# Side-chain preferences of a nanobody against an S100-G-like protein

The starting design was a nanobody (VHH) that lay across a largely helical surface of protein S100-G-like from Pleuronectidae, using CDR2, CDR3 and one face of its framework.

Target sequence: MSAISRAMALLTDTFEKHAGKDGQPNMSKAEVSDLLHAEFPQTGNNKEVVNDFFSMLDNDKDGSVDFKEFVTFVAAITVMSKQK

Starting design: QVQLVESGGGLVQAGGSLRLSCAASGYTSSIAAYGWFRQAPGKEREGVAAMLVVGGTTLYADSVKGRFTISRDKGKNTVYLQMDSLKPEDTATYYCAALSLDDYYALKFHWGQGTQVTVSS

The two are predicted to dock like this:
Amino acid sequence: MSAISRAMALLTDTFEKHAGKDGQPNMSKAEVSDLLHAEFPQTGNNKEVVNDFFSMLDNDKDGSVDFKEFVTFVAAITVMSKQK
Amino acid sequence: QVQLVESGGGLVQAGGSLRLSCAASGYTSSIAAYGWFRQAPGKEREGVAAMLVVGGTTLYADSVKGRFTISRDKGKNTVYLQMDSLKPEDTATYYCAALSLDDYYALKFHWGQGTQVTVSS
Repeated sequence: MSAISRAMALLTDTFEKHAGKDGQPNMSKAEVSDLLHAEFPQTGNNKEVVNDFFSMLDNDKDGSVDFKEFVTFVAAITVMSKQK
Repeated sequence: QVQLVESGGGLVQAGGSLRLSCAASGYTSSIAAYGWFRQAPGKEREGVAAMLVVGGTTLYADSVKGRFTISRDKGKNTVYLQMDSLKPEDTATYYCAALSLDDYYALKFHWGQGTQVTVSS
């Protein structure tokens, strides 16, 4: 399995670990909070950051963030980090 | 250390247009995304439009898709929100936002002071 395939699997598995606990292929605000605490622990327990992050990515107002939105955000921060 | 200053708000009739501007200054190299949020009295702040700095991917709330357009002038560090076909329900204070990731991988939001948009029927 290639390194790129492993990276894609990790992104998918990370999303699915937090998403779909209610049977939907997307993350609720609570699931986004869990993801942020697990993957960005230095962000801390800031409810406003969680709310604002969720609202920034939630593009249909039905209270969820899907896989595409998650991966697009990860891609953006990955490129930003490489340019440092 | 990131400063955001909005401008362009005002009173407009339903069906009209406004263009909001947000000038960003300071340590903008750490910013992963810019966005516009809005808050009406008694409501939670909601994201309206966002742009990821790398690649320029845009995200919109369904309530504004096709009517609002986020854009950015890299040379001026300025983010815009073009608002067309305005409705009374768009009435709110609009805030420019920047989402940064610091060297410790902490996510932080930076906010402007807000600009009022009022849409009369």

Numbering is sequential along each chain and follows no antibody scheme. In CDR3, L99, L101, L107 and F109 covered a hydrophobic patch that included target F40, F53, M56 and F73, while CDR2 met the helix bearing target T72, A76 and V79. Salt bridges joined binder R45, E46 and D103 to target D52, K61 and K84, respectively. All structures and effects on binding were computed, and none was measured.

## 1. Y104→H and L107→I

Together, the CDR3 mutations Y104→H and L107→I lowered predicted affinity, leaving the starting design as the baseline. Binder Y104 had rested on target Q42, while L107 contacted target F53 and formed a backbone hydrogen bond to T43. The variant could not be placed reliably, so the cause remained unclear.

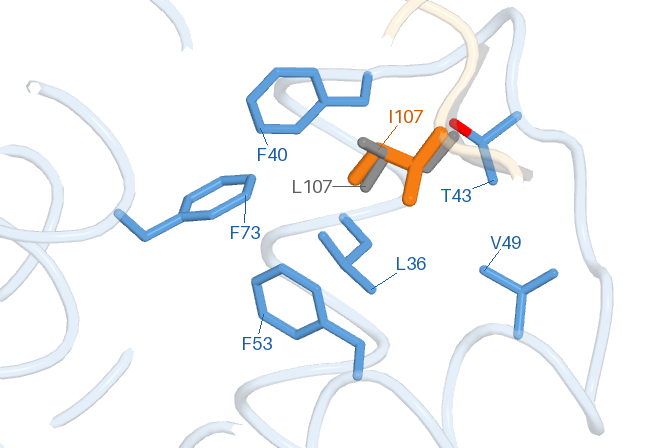
L107→I near target F40, T43 and F53, with the old side chain gray, the new one orange and target residues blue. Only one of the repeated predictions is pictured each time, with dashes for its possible hydrogen bonds; the text goes by what most predictions agree on, which may be fewer bonds.

## 2. L59→K

The modelled interaction weakened with L59→K in CDR2, and leucine was retained. It had packed against target L57, whereas the variant had no dependable pose. A charged side chain probably suited this nonpolar contact poorly.

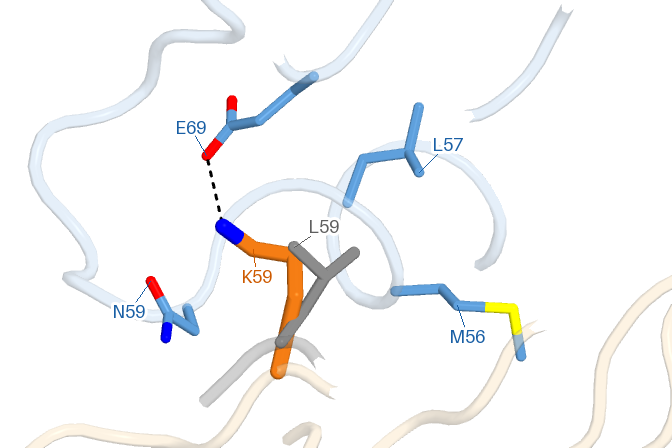
L59→K beside target M56, L57, N59 and E69.

## 3. D102→Q, D103→E and L107→I

Predicted affinity fell with D102→Q, D103→E and L107→I in CDR3, and none was kept. Binder D102 had grazed target K84 and D103 had formed a salt bridge with it, but neither replacement held a steady contact. I107 preserved the backbone hydrogen bond and packed against target T43, F53 and F73. The lost salt bridge may have mattered, although packing also shifted elsewhere in the loop.

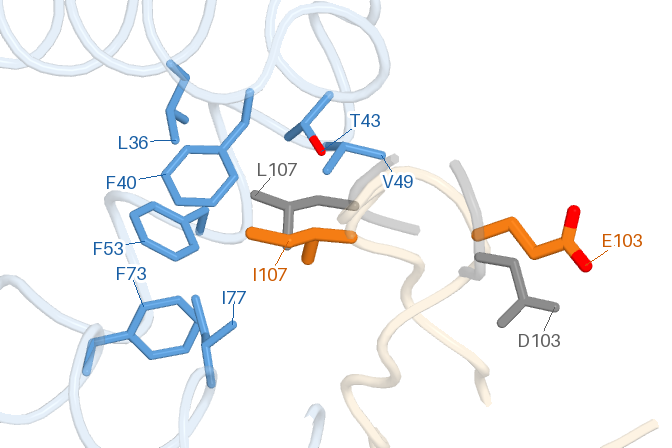
L107→I and D103→E, with target F40, T43, F53 and F73.

## 4. S29→G and L101→M

Pairing S29→G in CDR1 with L101→M in CDR3 weakened the modelled interaction, so the baseline stood. S29 had only brushed target M80, whereas L101 had lain against target F40, I77 and M80. That made the leucine the likelier loss, though no trustworthy pose was available to check this.

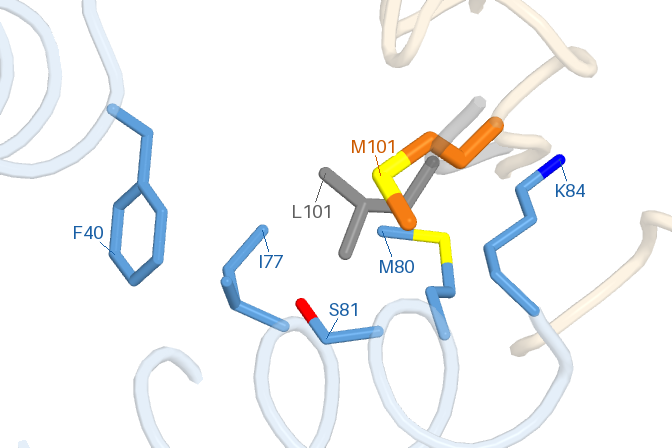
L101→M among target F40, I77, M80 and K84.

## 5. L52→F

With L52→F in CDR2, predicted affinity rose, and the variant became the baseline. Leucine had packed against target T72, and phenylalanine extended this to L57 and F73. The larger, flat ring appeared to fill the hydrophobic space between two target helices more fully. Binder G47 also gained a backbone hydrogen bond to target K61.

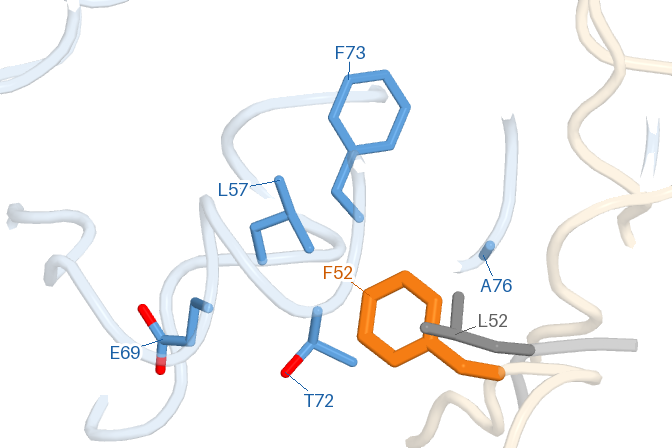
L52→F beside target L57, T72 and F73.

## 6. A32→T and L101→D

A32→T in CDR1 and L101→D in CDR3 made the modelled interaction much weaker and were discarded. A32 had sat against target A76 and I77, and L101 against target F40. The variant's placement was uncertain, but a carboxylate would plausibly be costly to bury there, and threonine may have crowded the helix.

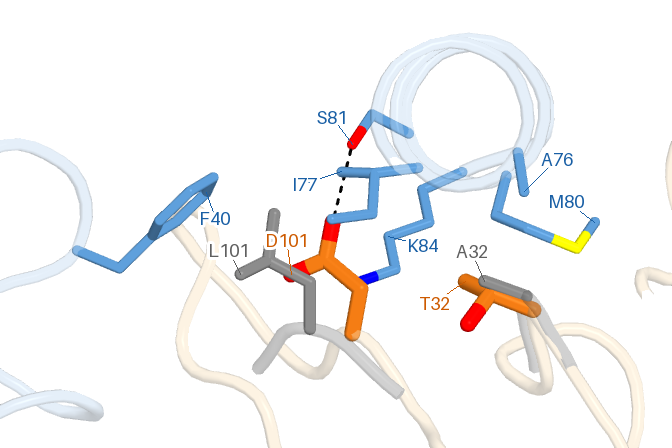
L101→D and A32→T near target F40, A76 and I77.

## 7. F52→G and L101→T

Predicted affinity dropped sharply under F52→G and L101→T, and the baseline was unchanged. Glycine removed the ring that had spanned target L57, T72 and F73, while threonine shortened the side chain facing target F40. No reliable pose emerged, and lost hydrophobic packing at either site could have been responsible.

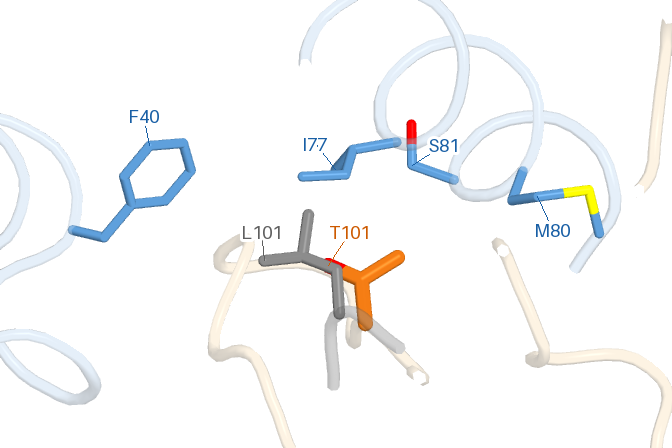
L101→T near target F40, I77 and M80.

## 8. L59→W

The single mutation L59→W reduced predicted affinity and was not adopted. Leucine had contacted target L57 and N59, but tryptophan kept only N59. Taken with step 2, this suggested that the site favored a nonpolar side chain of moderate size.

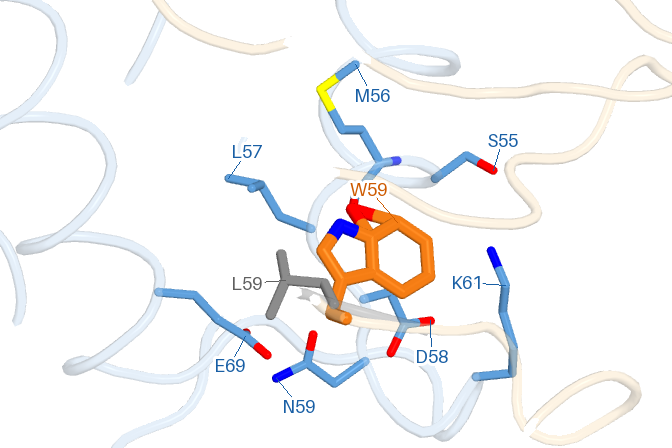
L59→W beside target L57, N59 and E69.

## 9. S30→V and F52→H

A much weaker modelled interaction followed S30→V in CDR1 and F52→H in CDR2, so both were dropped. S30 had barely reached target M80, whereas F52 had lain against target L57, T72 and F73. Histidine, though aromatic, was perhaps too small and polar, but the variant gave no dependable structure.

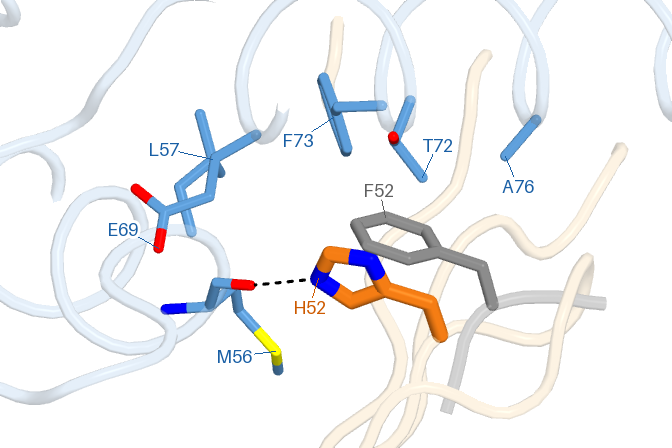
F52→H among target L57, T72, F73 and A76.

## 10. I31→V, F52→L and S100→E

This step combined I31→V, F52→L and S100→E, one in each CDR; predicted affinity fell and the baseline held. Binder position 31 still skimmed target M80, and position 100 still had no steady partner. L52 contacted target T72 and A76 but gave up L57 and F73, consistent with undoing the gain of step 5.

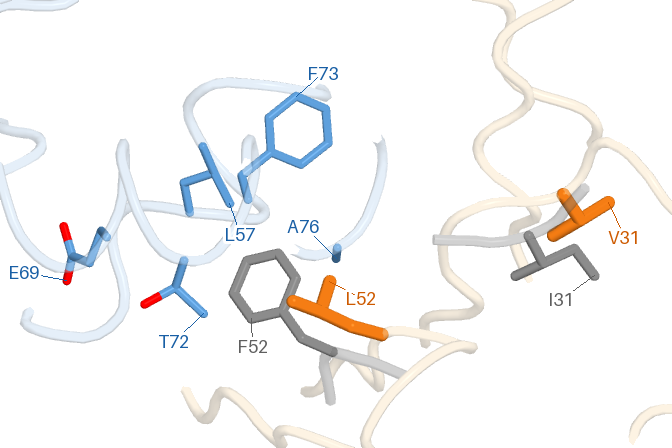
F52→L and I31→V, with target L57, T72, F73 and A76.

## 11. F109→M

F109→M in CDR3 weakened the modelled interaction and was set aside. Methionine maintained contact with target D52 and M56 but lost V49 and F53, and binder G47 lost its backbone hydrogen bonds to target S55 and K61. The ring's breadth may have helped seat the neighbouring framework.

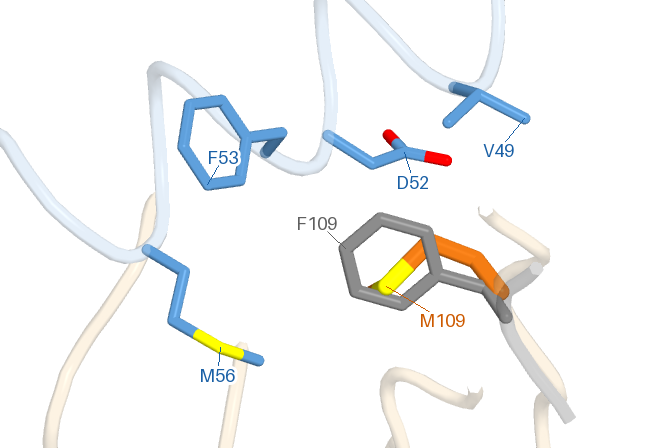
F109→M against target V49, D52, F53 and M56.

## 12. S29→T, I31→L and L107→G

The CDR1 mutations S29→T and I31→L, with L107→G in CDR3, brought a large fall in predicted affinity and were rejected. Both CDR1 residues had been peripheral, while L107 had packed against target F40, F53 and F73. Uncovering this aromatic cluster was the likeliest cause, although the variant could not be positioned with confidence.

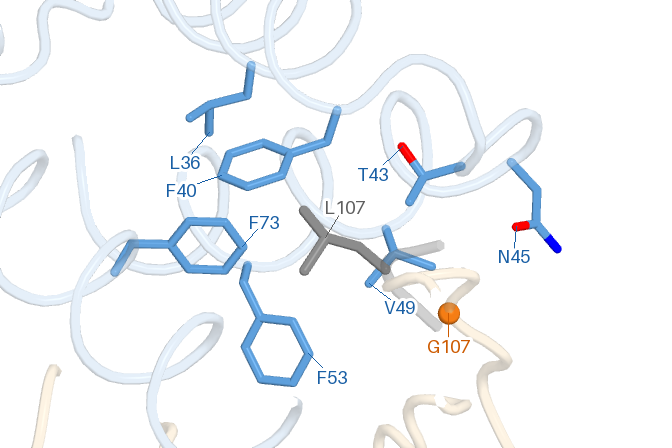
L107→G near target L36, F40, F53 and F73.

## 13. I31→T, V53→I and V54→D

The modelled interaction grew stronger with I31→T in CDR1 and V53→I and V54→D in CDR2, and all three entered the baseline. V53 had lacked a steady contact, but the longer isoleucine reached target A76, V79 and M80. Binder position 54 shifted from target A76 and V79 to A75 and A76, while binder T31 remained marginal. The added packing at position 53 was a plausible explanation, though it was not isolated.

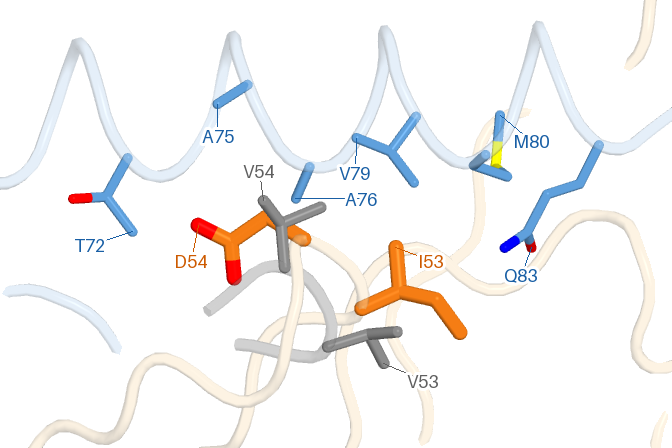
V54→D and V53→I along target A75, A76, V79 and M80.

## 14. F52→L, G55→D and Y105→G

Predicted affinity fell steeply with F52→L and G55→D in CDR2 and Y105→G in CDR3, and none was retained. F52 had engaged target L57, T72, F73 and A76, whereas binder G55 and Y105 had made little or no contact. Losing the F52 ring probably contributed, and glycine may have loosened CDR3, but the variant's pose was unresolved.

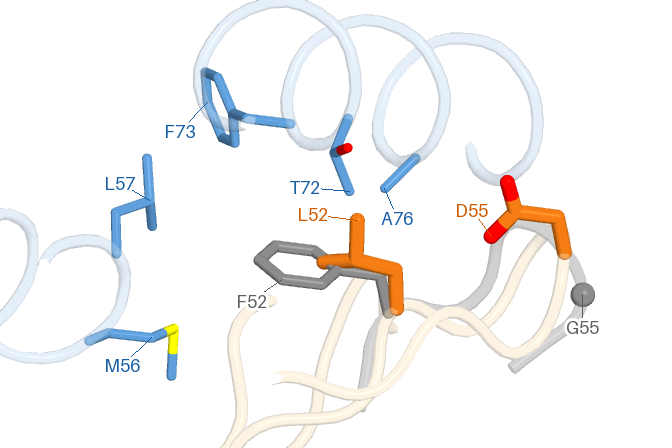
F52→L and G55→D, with the variant laid onto the earlier design's pose, near target L57, T72 and F73.

## 15. I53→L, L59→I and L107→F

Combining I53→L, L59→I and L107→F greatly weakened the modelled interaction, and the baseline remained. Both CDR2 replacements made only glancing contacts. F107 gained packing against target T43 and I77 but lost L36, while binder A32 lost target A76 and I77. The bulkier ring may have displaced the other loops.

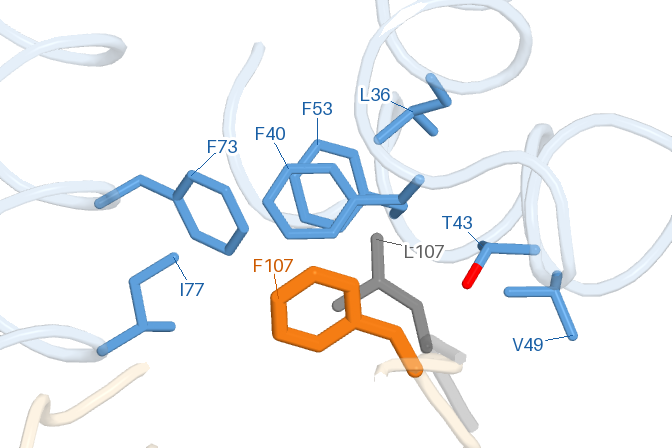
L107→F among target L36, F40, T43, F73 and I77.

## 16. I53→L and T57→V

I53→L and T57→V, both in CDR2, raised predicted affinity and were carried forward. L53 packed against target A75, A76 and V79, binder A32 picked up target M80, and binder D54 lost its packing. V57 kept the contact with target T72, with a methyl replacing a hydroxyl. Either mutation could have helped, and comparison with step 15 suggested that the fit of L53 depended on the accompanying mutations.

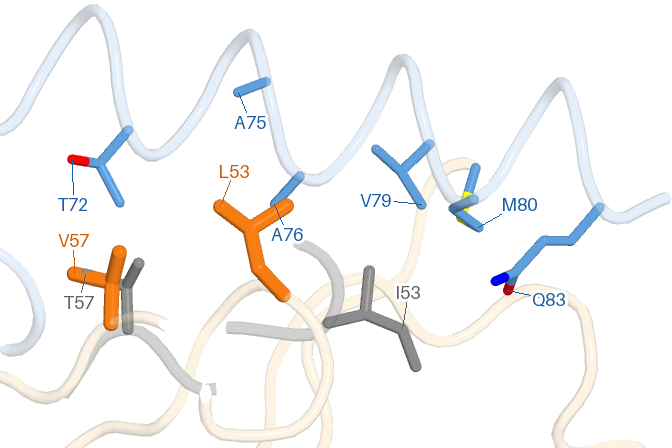
I53→L and T57→V along target T72, A75, A76 and V79.

## 17. L53→V, Y105→G and A106→G

With L53→V, Y105→G and A106→G, the modelled interaction became far weaker, and the baseline was kept. The shorter valine scarcely reached target A76 and V79, binder G106 only grazed target Q42, and binder A32 lost target A76, I77 and M80. Reduced reach in CDR2 and greater flexibility in CDR3 may both have contributed.

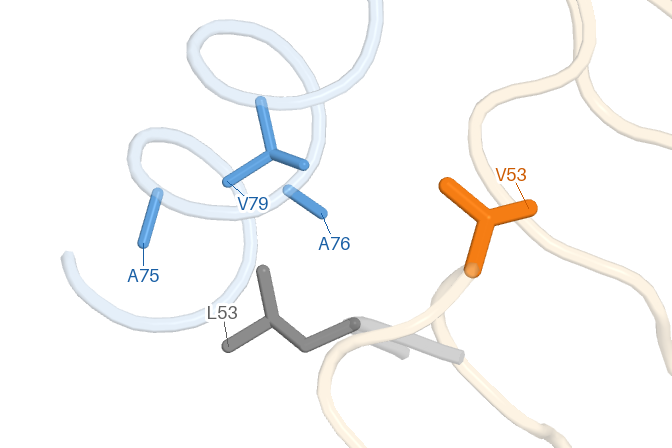
L53→V beside target A75, A76 and V79.

## The final design and what the predictions favored

The best design came from step 16 and carried I31→T, L52→F, V53→L, V54→D and T57→V. Its interface was confidently modelled, and its predicted affinity was far above that of the starting design.

Final design: QVQLVESGGGLVQAGGSLRLSCAASGYTSSTAAYGWFRQAPGKEREGVAAMFLDGGVTLYADSVKGRFTISRDKGKNTVYLQMDSLKPEDTATYYCAALSLDDYYALKFHWGQGTQVTVSS

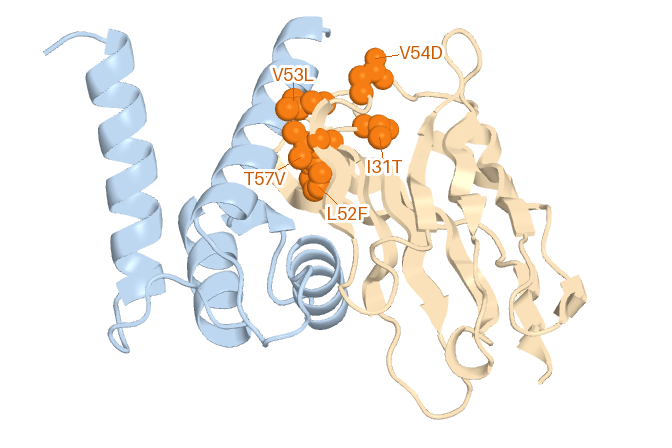
The final complex, with the target pale blue, the binder pale orange and side chains that differ from the start as orange spheres.

The predictions favored close hydrophobic coverage of the target's helices. Single mutations gave the clearest evidence, supporting phenylalanine at binder positions 52 and 109 and leucine at 59. Combined mutations suggested leucine or isoleucine at 53 and a small A32 against the helix around target A76, valine at 57 beside target T72, and leucines at 101 and 107 near target F40. Around this core, salt bridges persisted from binder R45 to target D52 and from binder D103 to target K84.

The predictions disfavored smaller or more polar residues at binder position 52, methionine at 109, and lysine or tryptophan at 59. With less certainty, because these mutations came in combinations, they also argued against replacing L101 or L107, disturbing the D103 salt bridge, or introducing glycine at positions 105 to 107.